# Mutating a minibinder against a HORMA domain protein

The target is a HORMA domain-containing protein from Cellia.

Target sequence: MATAQDHCITLQGSAAIIHEYLHYCVHSIIFQRGIYPSGDFLPEDYNNVPLMVSRNKHIKSYIERVMKEVHGLIMKKLITKVTVCIITVEKSEIIERWDFNIKADYEVEKESISAKPLSKIQSEIRSVMRQIISMVSVLPCIEERCTFDIMLHTEDNVYDHNPTIGDDFREEDMKSIEIKNAQCIRLKQISTGFNTVDTNVMYRMDEG

Starting binder sequence: SPDGENSPIPPKEYMRGDHRLIKIFAQWVKVKDDPEALKELRKKFEEEKAIAQEYGLLANPVDWIEKKLTEAEAR

The predicted pose of the binder on its target:
């Protein structure tokens, strides 16, 4: 019986799907951009896309912790963007940033269940994951020692009257970060029926 | 940041070789069902494997790419 494959997902299901997508995106980005030795990664299949996942316990734990926070913020409709920044160690410069813009696409008063089949959501994810993997052929080679940060953006006015919520999520901290001579590449959109995720990368051009 | 202030990335020649292997992985994902493209990818992989071994790169991505290329060629 194939009826389970056509079941609509819930908001909770949408949050879980986006959580998993971002988790694998981060691992794929830090592998593909070559900021860590490739031998520190192991192969995994995600939606029939082969990719590499870090085996470093510190990196895994950091990503898991951040994505758990993102999951909760999606459920509350508080998150607007997740940014993965690649930062040079010597000068603390952001040379590349991957933005995952997250929007709620449901009207609470009208609908509580998405009509979009899971299989179509998975197909969109596969397309974007393949785009991310192929970006290594387009983006400038990174020749400096780098690390990465994950930064969360929340609704501007939600935290103005509630200073203890999301101290690491304030929009102002992210707005102060600009990349000189940046170029932007937009990737395909993913829609779960509850949320859309628009992925793009901004990177520094070497005008040398 | 999980690293604090340090990345374990070694000298520039090591990074360049590692990055070329990463690009071969990306190309394999793109062309794994195209026999003509796989022949060209195999040639490039052999060149990069020899360079990687000279610079002491870790074997995991080399072994994995080799396995996948061999499986695709057998089909």

All structures and binding outcomes here are computed predictions, and none has been measured in an experiment.

Step 1. S1W replaces the binder's first residue, a loop serine that hydrogen-bonds to target Thr147, Phe148 and Asp149. The modelled interaction gets weaker, so the starting design remains the parent, the best design so far. The variant cannot be placed confidently, perhaps because tryptophan cannot reproduce the bonds of the small hydroxyl.

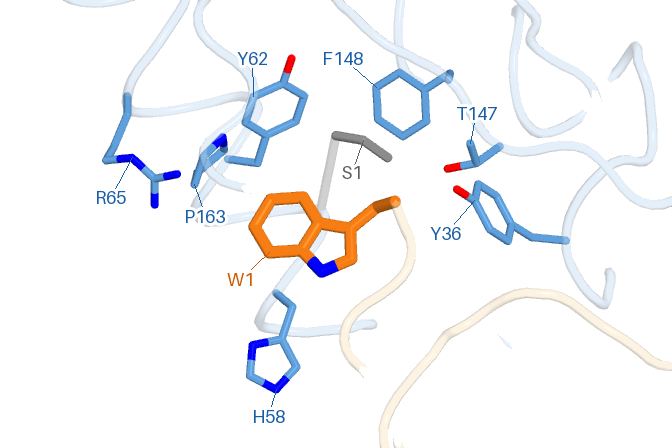
S1W near target Tyr36, Thr147 and Phe148, with the old side chain gray, the new one orange and target residues blue. The close-ups each come from a single predicted structure, whose polar contacts are dashed; the discussion ignores those that don't recur across predictions.

Step 2. P61L/W64I changes binder helix 3, where Pro61 touches target Ser38 and Trp64 lies against target Pro43 and Pro50. The pair comes out ahead in the prediction and becomes the parent. The binder shifts, with Leu61 meeting target Phe31 and Ser38, and Ile64 meeting target Pro43 and Met52. Aliphatic side chains plausibly suit this largely nonpolar patch, though neither mutation can be credited alone.

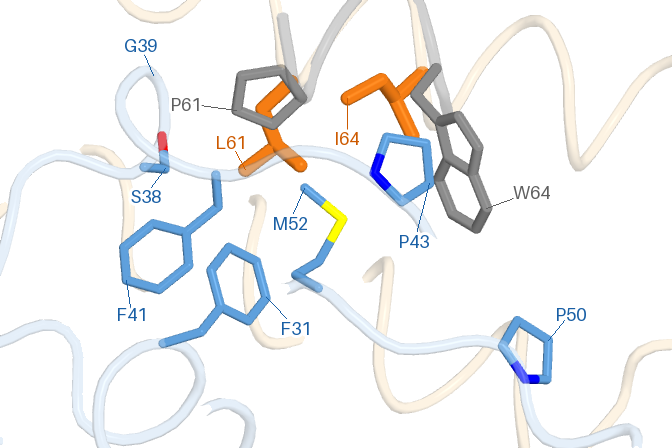
P61L/W64I beside target Phe31, Ser38, Pro43, Pro50 and Met52.

Step 3. Y14F removes the hydroxyl from a helix 1 tyrosine that rests on target Gly34, Tyr36 and Pro37 and hydrogen-bonds to the backbone of the first two. The modelled interaction gets much weaker, and Tyr14 stays. No reliable pose emerges. Since the ring is preserved, the lost hydrogen bonds are the likely cause.

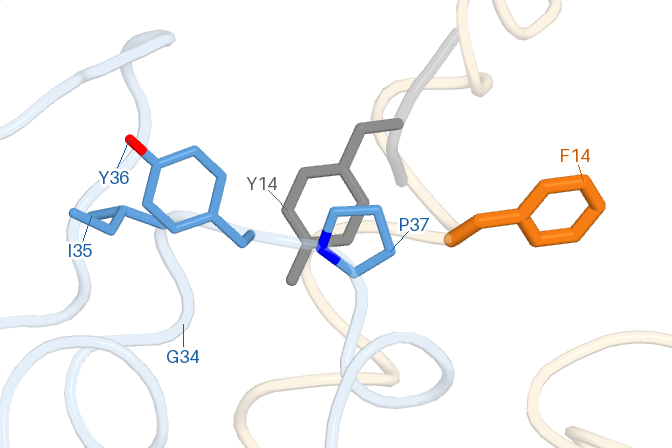
Y14F laid onto the parent's pose, near target Gly34, Tyr36 and Pro37.

Step 4. P10S alters a binder loop proline that contacts target Tyr36, Arg145 and Cys146. This variant falls far behind in the prediction and is dropped. Its placement is uncertain; proline may supply both a nonpolar surface and a backbone stiffness that serine lacks.

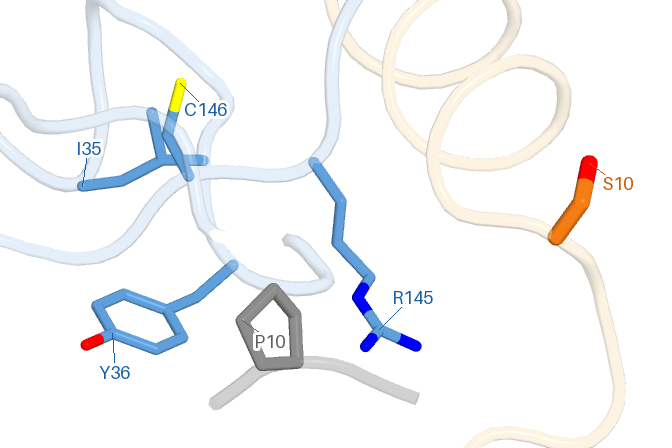
P10S laid onto the parent's pose, near target Tyr36, Arg145 and Cys146.

Step 5. I64L swaps the helix 3 isoleucine touching target Pro43 and Met52 for its isomer. The result is a much weaker modelled interaction, so Ile64 is retained. Leucine reaches the same partners, but binder Asp18, Phe25 and Val29 lose their packing against target Ser38, Met52 and Pro50, respectively. Moving one branch of a side chain apparently disturbs the fit elsewhere.

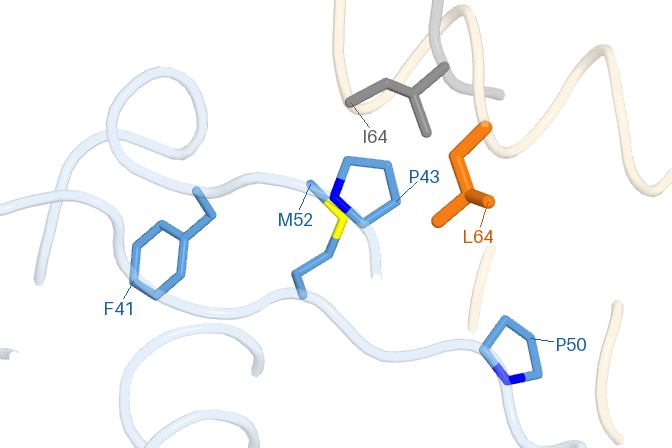
I64L beside target Pro43, Pro50 and Met52.

Step 6. I22F enlarges a helix 1 residue seated against target Phe31 and Gln32. The prediction puts it far behind the parent, which is kept. The variant has no dependable pose, possibly because a rigid aromatic ring is too large for this site.

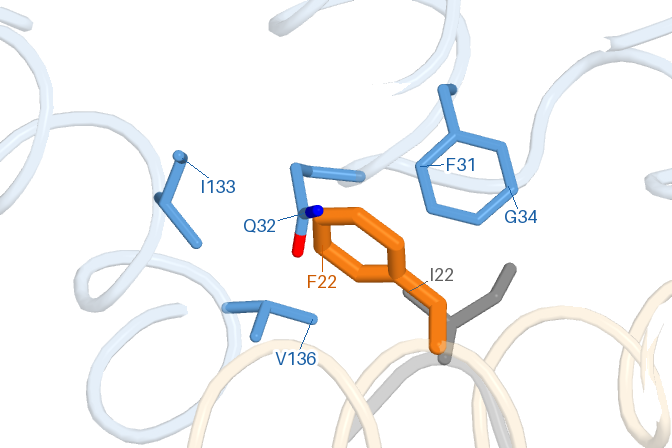
I22F laid onto the parent's pose, near target Phe31, Gln32 and Val136.

Step 7. K30L replaces a helix 1 lysine that has no consistent target contact. The modelled interaction gets stronger, and the mutation is carried forward. Leu30 lies against Arg130, Ile133 and Ser134 on a target helix, and the backbones of binder Val29 and Leu30 hydrogen-bond to that arginine. Leucine probably extends the nonpolar face of helix 1 and helps seat its end.

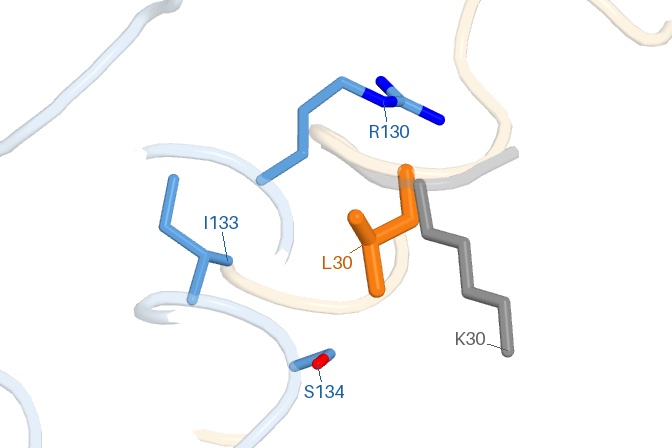
K30L beside target Arg130, Ile133 and Ser134.

Step 8. V29W/L61H changes binder Val29, which touches target Pro50, Arg130 and Ile133, and binder Leu61, which touches target Phe31 and Ser38. The pair comes out far behind in the prediction and is discarded. Its position on the target is unresolved. Crowding by tryptophan, the polarity of histidine, or both could be responsible.

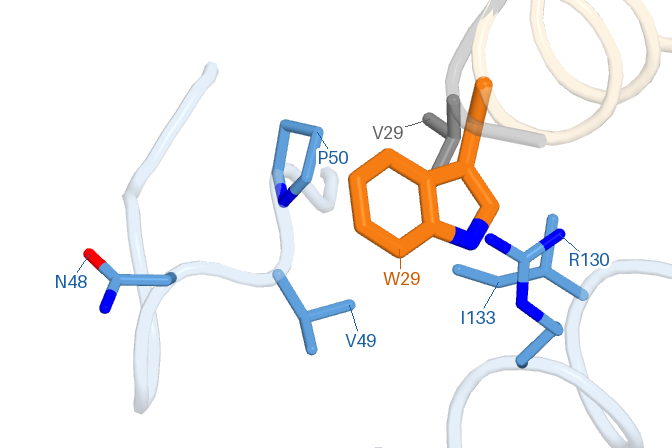
V29W near target Pro50, Arg130 and Ile133.

Step 9. N60E puts a charge in helix 3, where Asn60 hydrogen-bonds to the backbone of target Phe41. The modelled interaction is about the same, and the parent stands. Glu60 touches target Gly39 and forms a salt bridge with target Arg55, while binder Pro8, Tyr14 and Met15 gain contacts. These gains may simply offset the lost hydrogen bond.

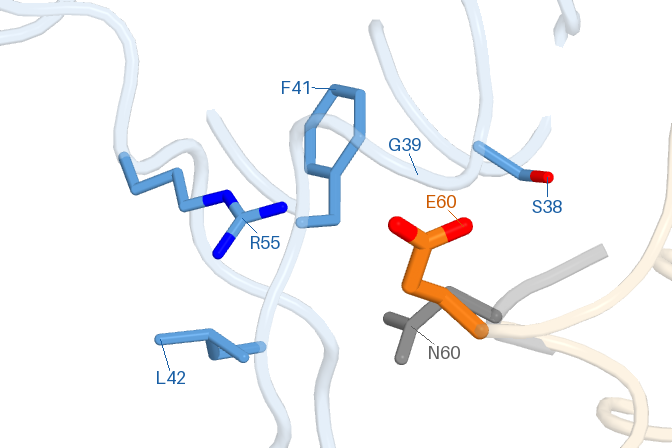
N60E beside target Gly39, Phe41 and Arg55.

Step 10. D3N/F25A alters binder loop residue Asp3, now without a steady partner, and Phe25 in helix 1, which nestles against target Phe31, Leu51 and Met52. The modelled interaction gets far weaker, and neither mutation is kept. Both new residues lack stable target contacts. Removing the ring from its hydrophobic patch is the likelier cause, although this step does not isolate it.

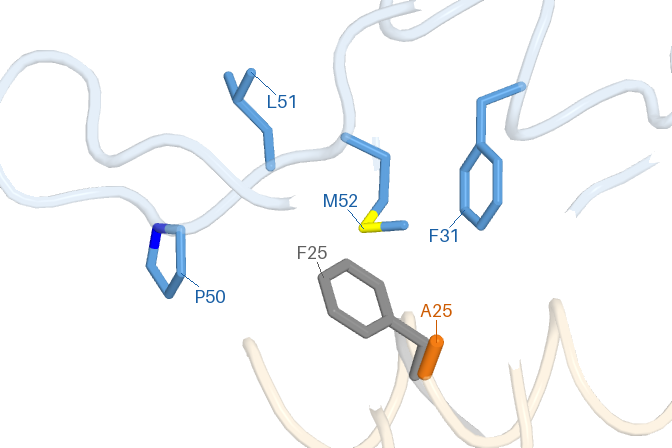
F25A beside target Phe31, Leu51 and Met52.

Step 11. G4W/P11F replaces binder Gly4, a loop residue with no regular contact, and Pro11 in helix 1, which only grazes target Arg145. In the prediction this pair comes out ahead, making it the new parent. The pose shifts: Trp4 meets target Pro37, Phe11 lies along target Glu143, Glu144 and Arg145, and binder Met15 and Arg16 reach target Glu143. Either ring may help, since proline and long charged side chains both offer carbon surfaces for packing.

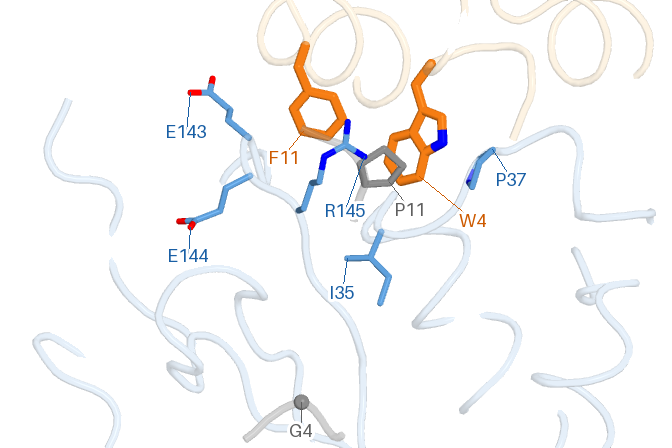
G4W/P11F near target Pro37, Glu143, Glu144 and Arg145, with the old binder laid onto the new pose.

Step 12. V29S puts a small polar residue in helix 1, where valine contacts target Pro50 and Ile133. The variant is roughly level in the prediction, so Val29 remains. Serine still touches target Pro50 and hydrogen-bonds to its backbone, while binder Leu30 picks up target Ile133. Together these may compensate for the lost nonpolar surface.

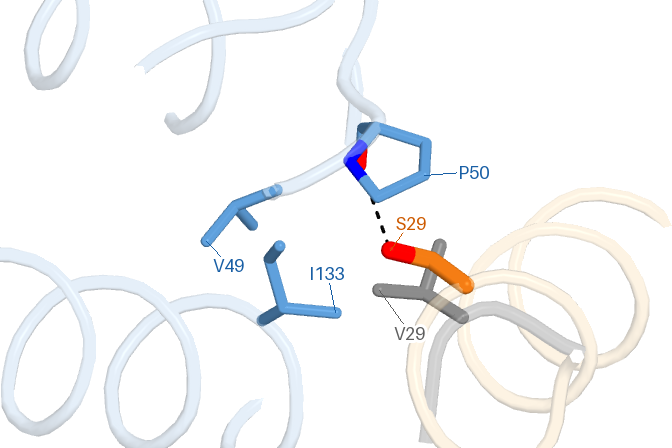
V29S beside target Val49, Pro50 and Ile133.

Step 13. L61Y enlarges the helix 3 leucine that sits on target Phe31 and Ser38. The modelled interaction gets weaker, and leucine is kept. Tyrosine holds both contacts and adds target Met52, but binder Asn60 loses target Gly39 and Phe41, and binder Ile64 loses target Pro43. The ring seems to fit at its neighbours' expense.

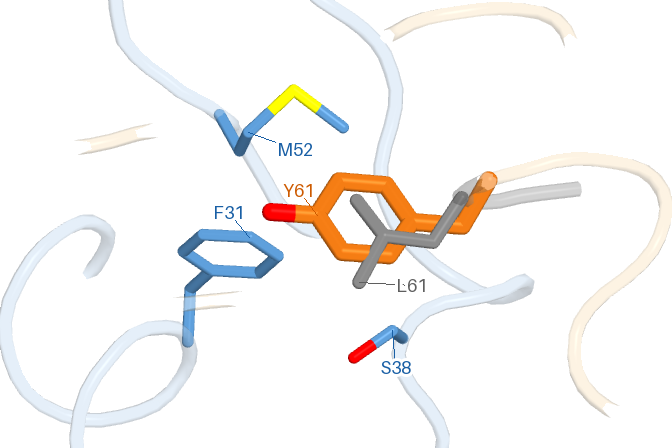
L61Y beside target Phe31, Ser38 and Met52.

Step 14. H19M/N60E changes binder His19 in helix 1, which touches target Cys141, and binder Asn60, which touches target Gly39 and hydrogen-bonds to the target backbone at Ser38 and Phe41. Predicted binding is essentially unchanged, as is the parent. Met19 contacts target Arg33, and Glu60 keeps only the glycine contact. A new hydrogen bond from binder Asp18 to the backbone of target Ser38 may help balance the losses.

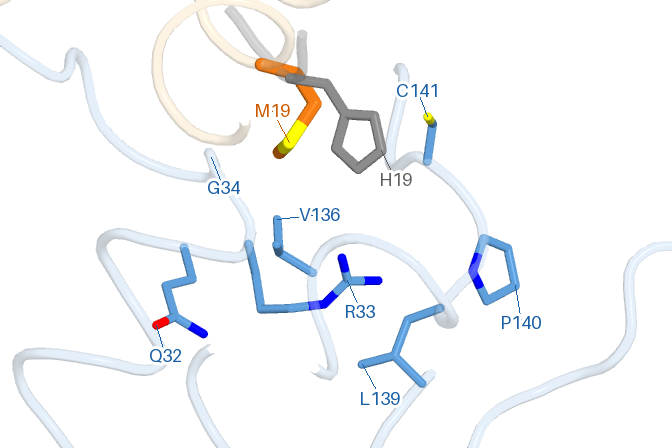
H19M near target Arg33 and Cys141.

Step 15. G17L replaces a helix 1 glycine that makes no lasting target contact. The modelled interaction gets stronger, and this variant becomes the parent. Leu17 has no steady partner either; binder Met15 gains target Ile142, while binder Asn60 loses its bond to target Phe41. These contacts do not explain the gain. Leucine favors a helix more than glycine does, so it may stabilize the binder itself.

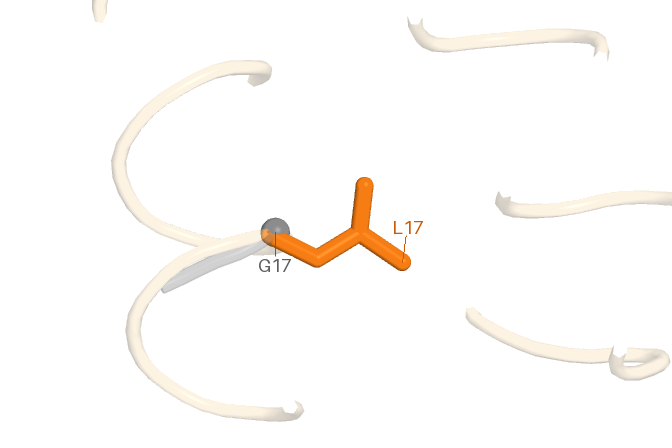
G17L, with no target residue close enough to be drawn.

Step 16. K12Q removes the charge from a helix 1 lysine lying against target Glu143. It comes out neither ahead nor behind in the prediction and is not adopted. Gln12 only brushes that glutamate, and binder Asn60 regains its bond to target Phe41. The positive charge appears dispensable here.

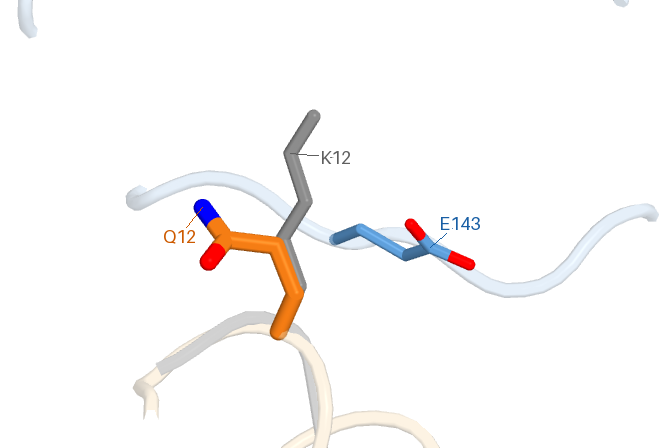
K12Q beside target Glu143.

Step 17. H19L/L61A replaces binder His19, next to target Cys141, and binder Leu61, against target Phe31 and Ser38. The pair comes out behind in the prediction, leaving the parent in place. Leu19 keeps the cysteine contact, but Ala61 scarcely reaches target Ser38 and Gly39, and binder Pro2 and Trp4 lose contact with target Pro37. Lost packing at position 61 is a plausible cause, though H19L may contribute.

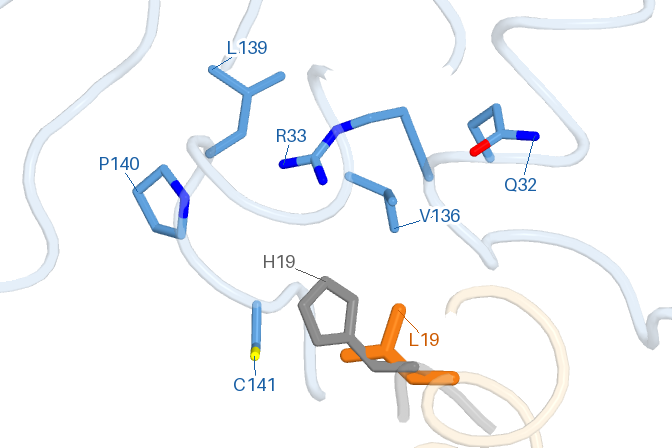
H19L near target Val136, Pro140 and Cys141.

The best design overall is the parent from step 15. It carries G4W/P11F/G17L/K30L/P61L/W64I and comes out far ahead of the start in the prediction, with a confidently modelled interface.

Final binder sequence: SPDWENSPIPFKEYMRLDHRLIKIFAQWVLVKDDPEALKELRKKFEEEKAIAQEYGLLANLVDIIEKKLTEAEAR

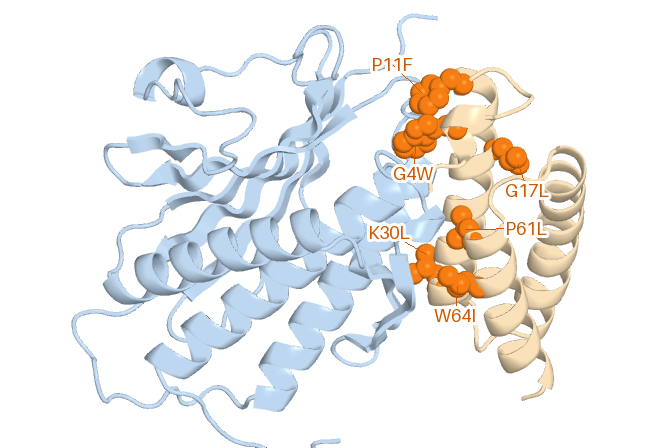
The final complex, with the target pale blue, the binder pale orange and side chains that differ from the start as orange spheres.

For this target, the predictions favor a closely fitted nonpolar face on binder helix 1. Ile22 sits on target Phe31 and Gln32, aromatic Phe25 on target Phe31, Leu51 and Met52, and Leu30 on target Arg130 and Ser134. Helix 3 does best with medium aliphatic residues, leucine at 61 and specifically isoleucine at 64. Aromatics at binder positions 4 and 11 are favored as a pair, and helix-forming leucine is favored at 17. Binder Pro10 and the Tyr14 hydroxyl are worth keeping, although both were tested before the last pose shift and neither shows a steady contact in the final complex.

Binder positions 12, 19, 29 and 60 tolerate some substitutions without predicted gain. The predictions disfavor tryptophan at 1, phenylalanine at 22, tyrosine at 61 and leucine at 64. On the less direct evidence of paired mutations, they also argue against alanine at 25, tryptophan at 29, and histidine or alanine at 61.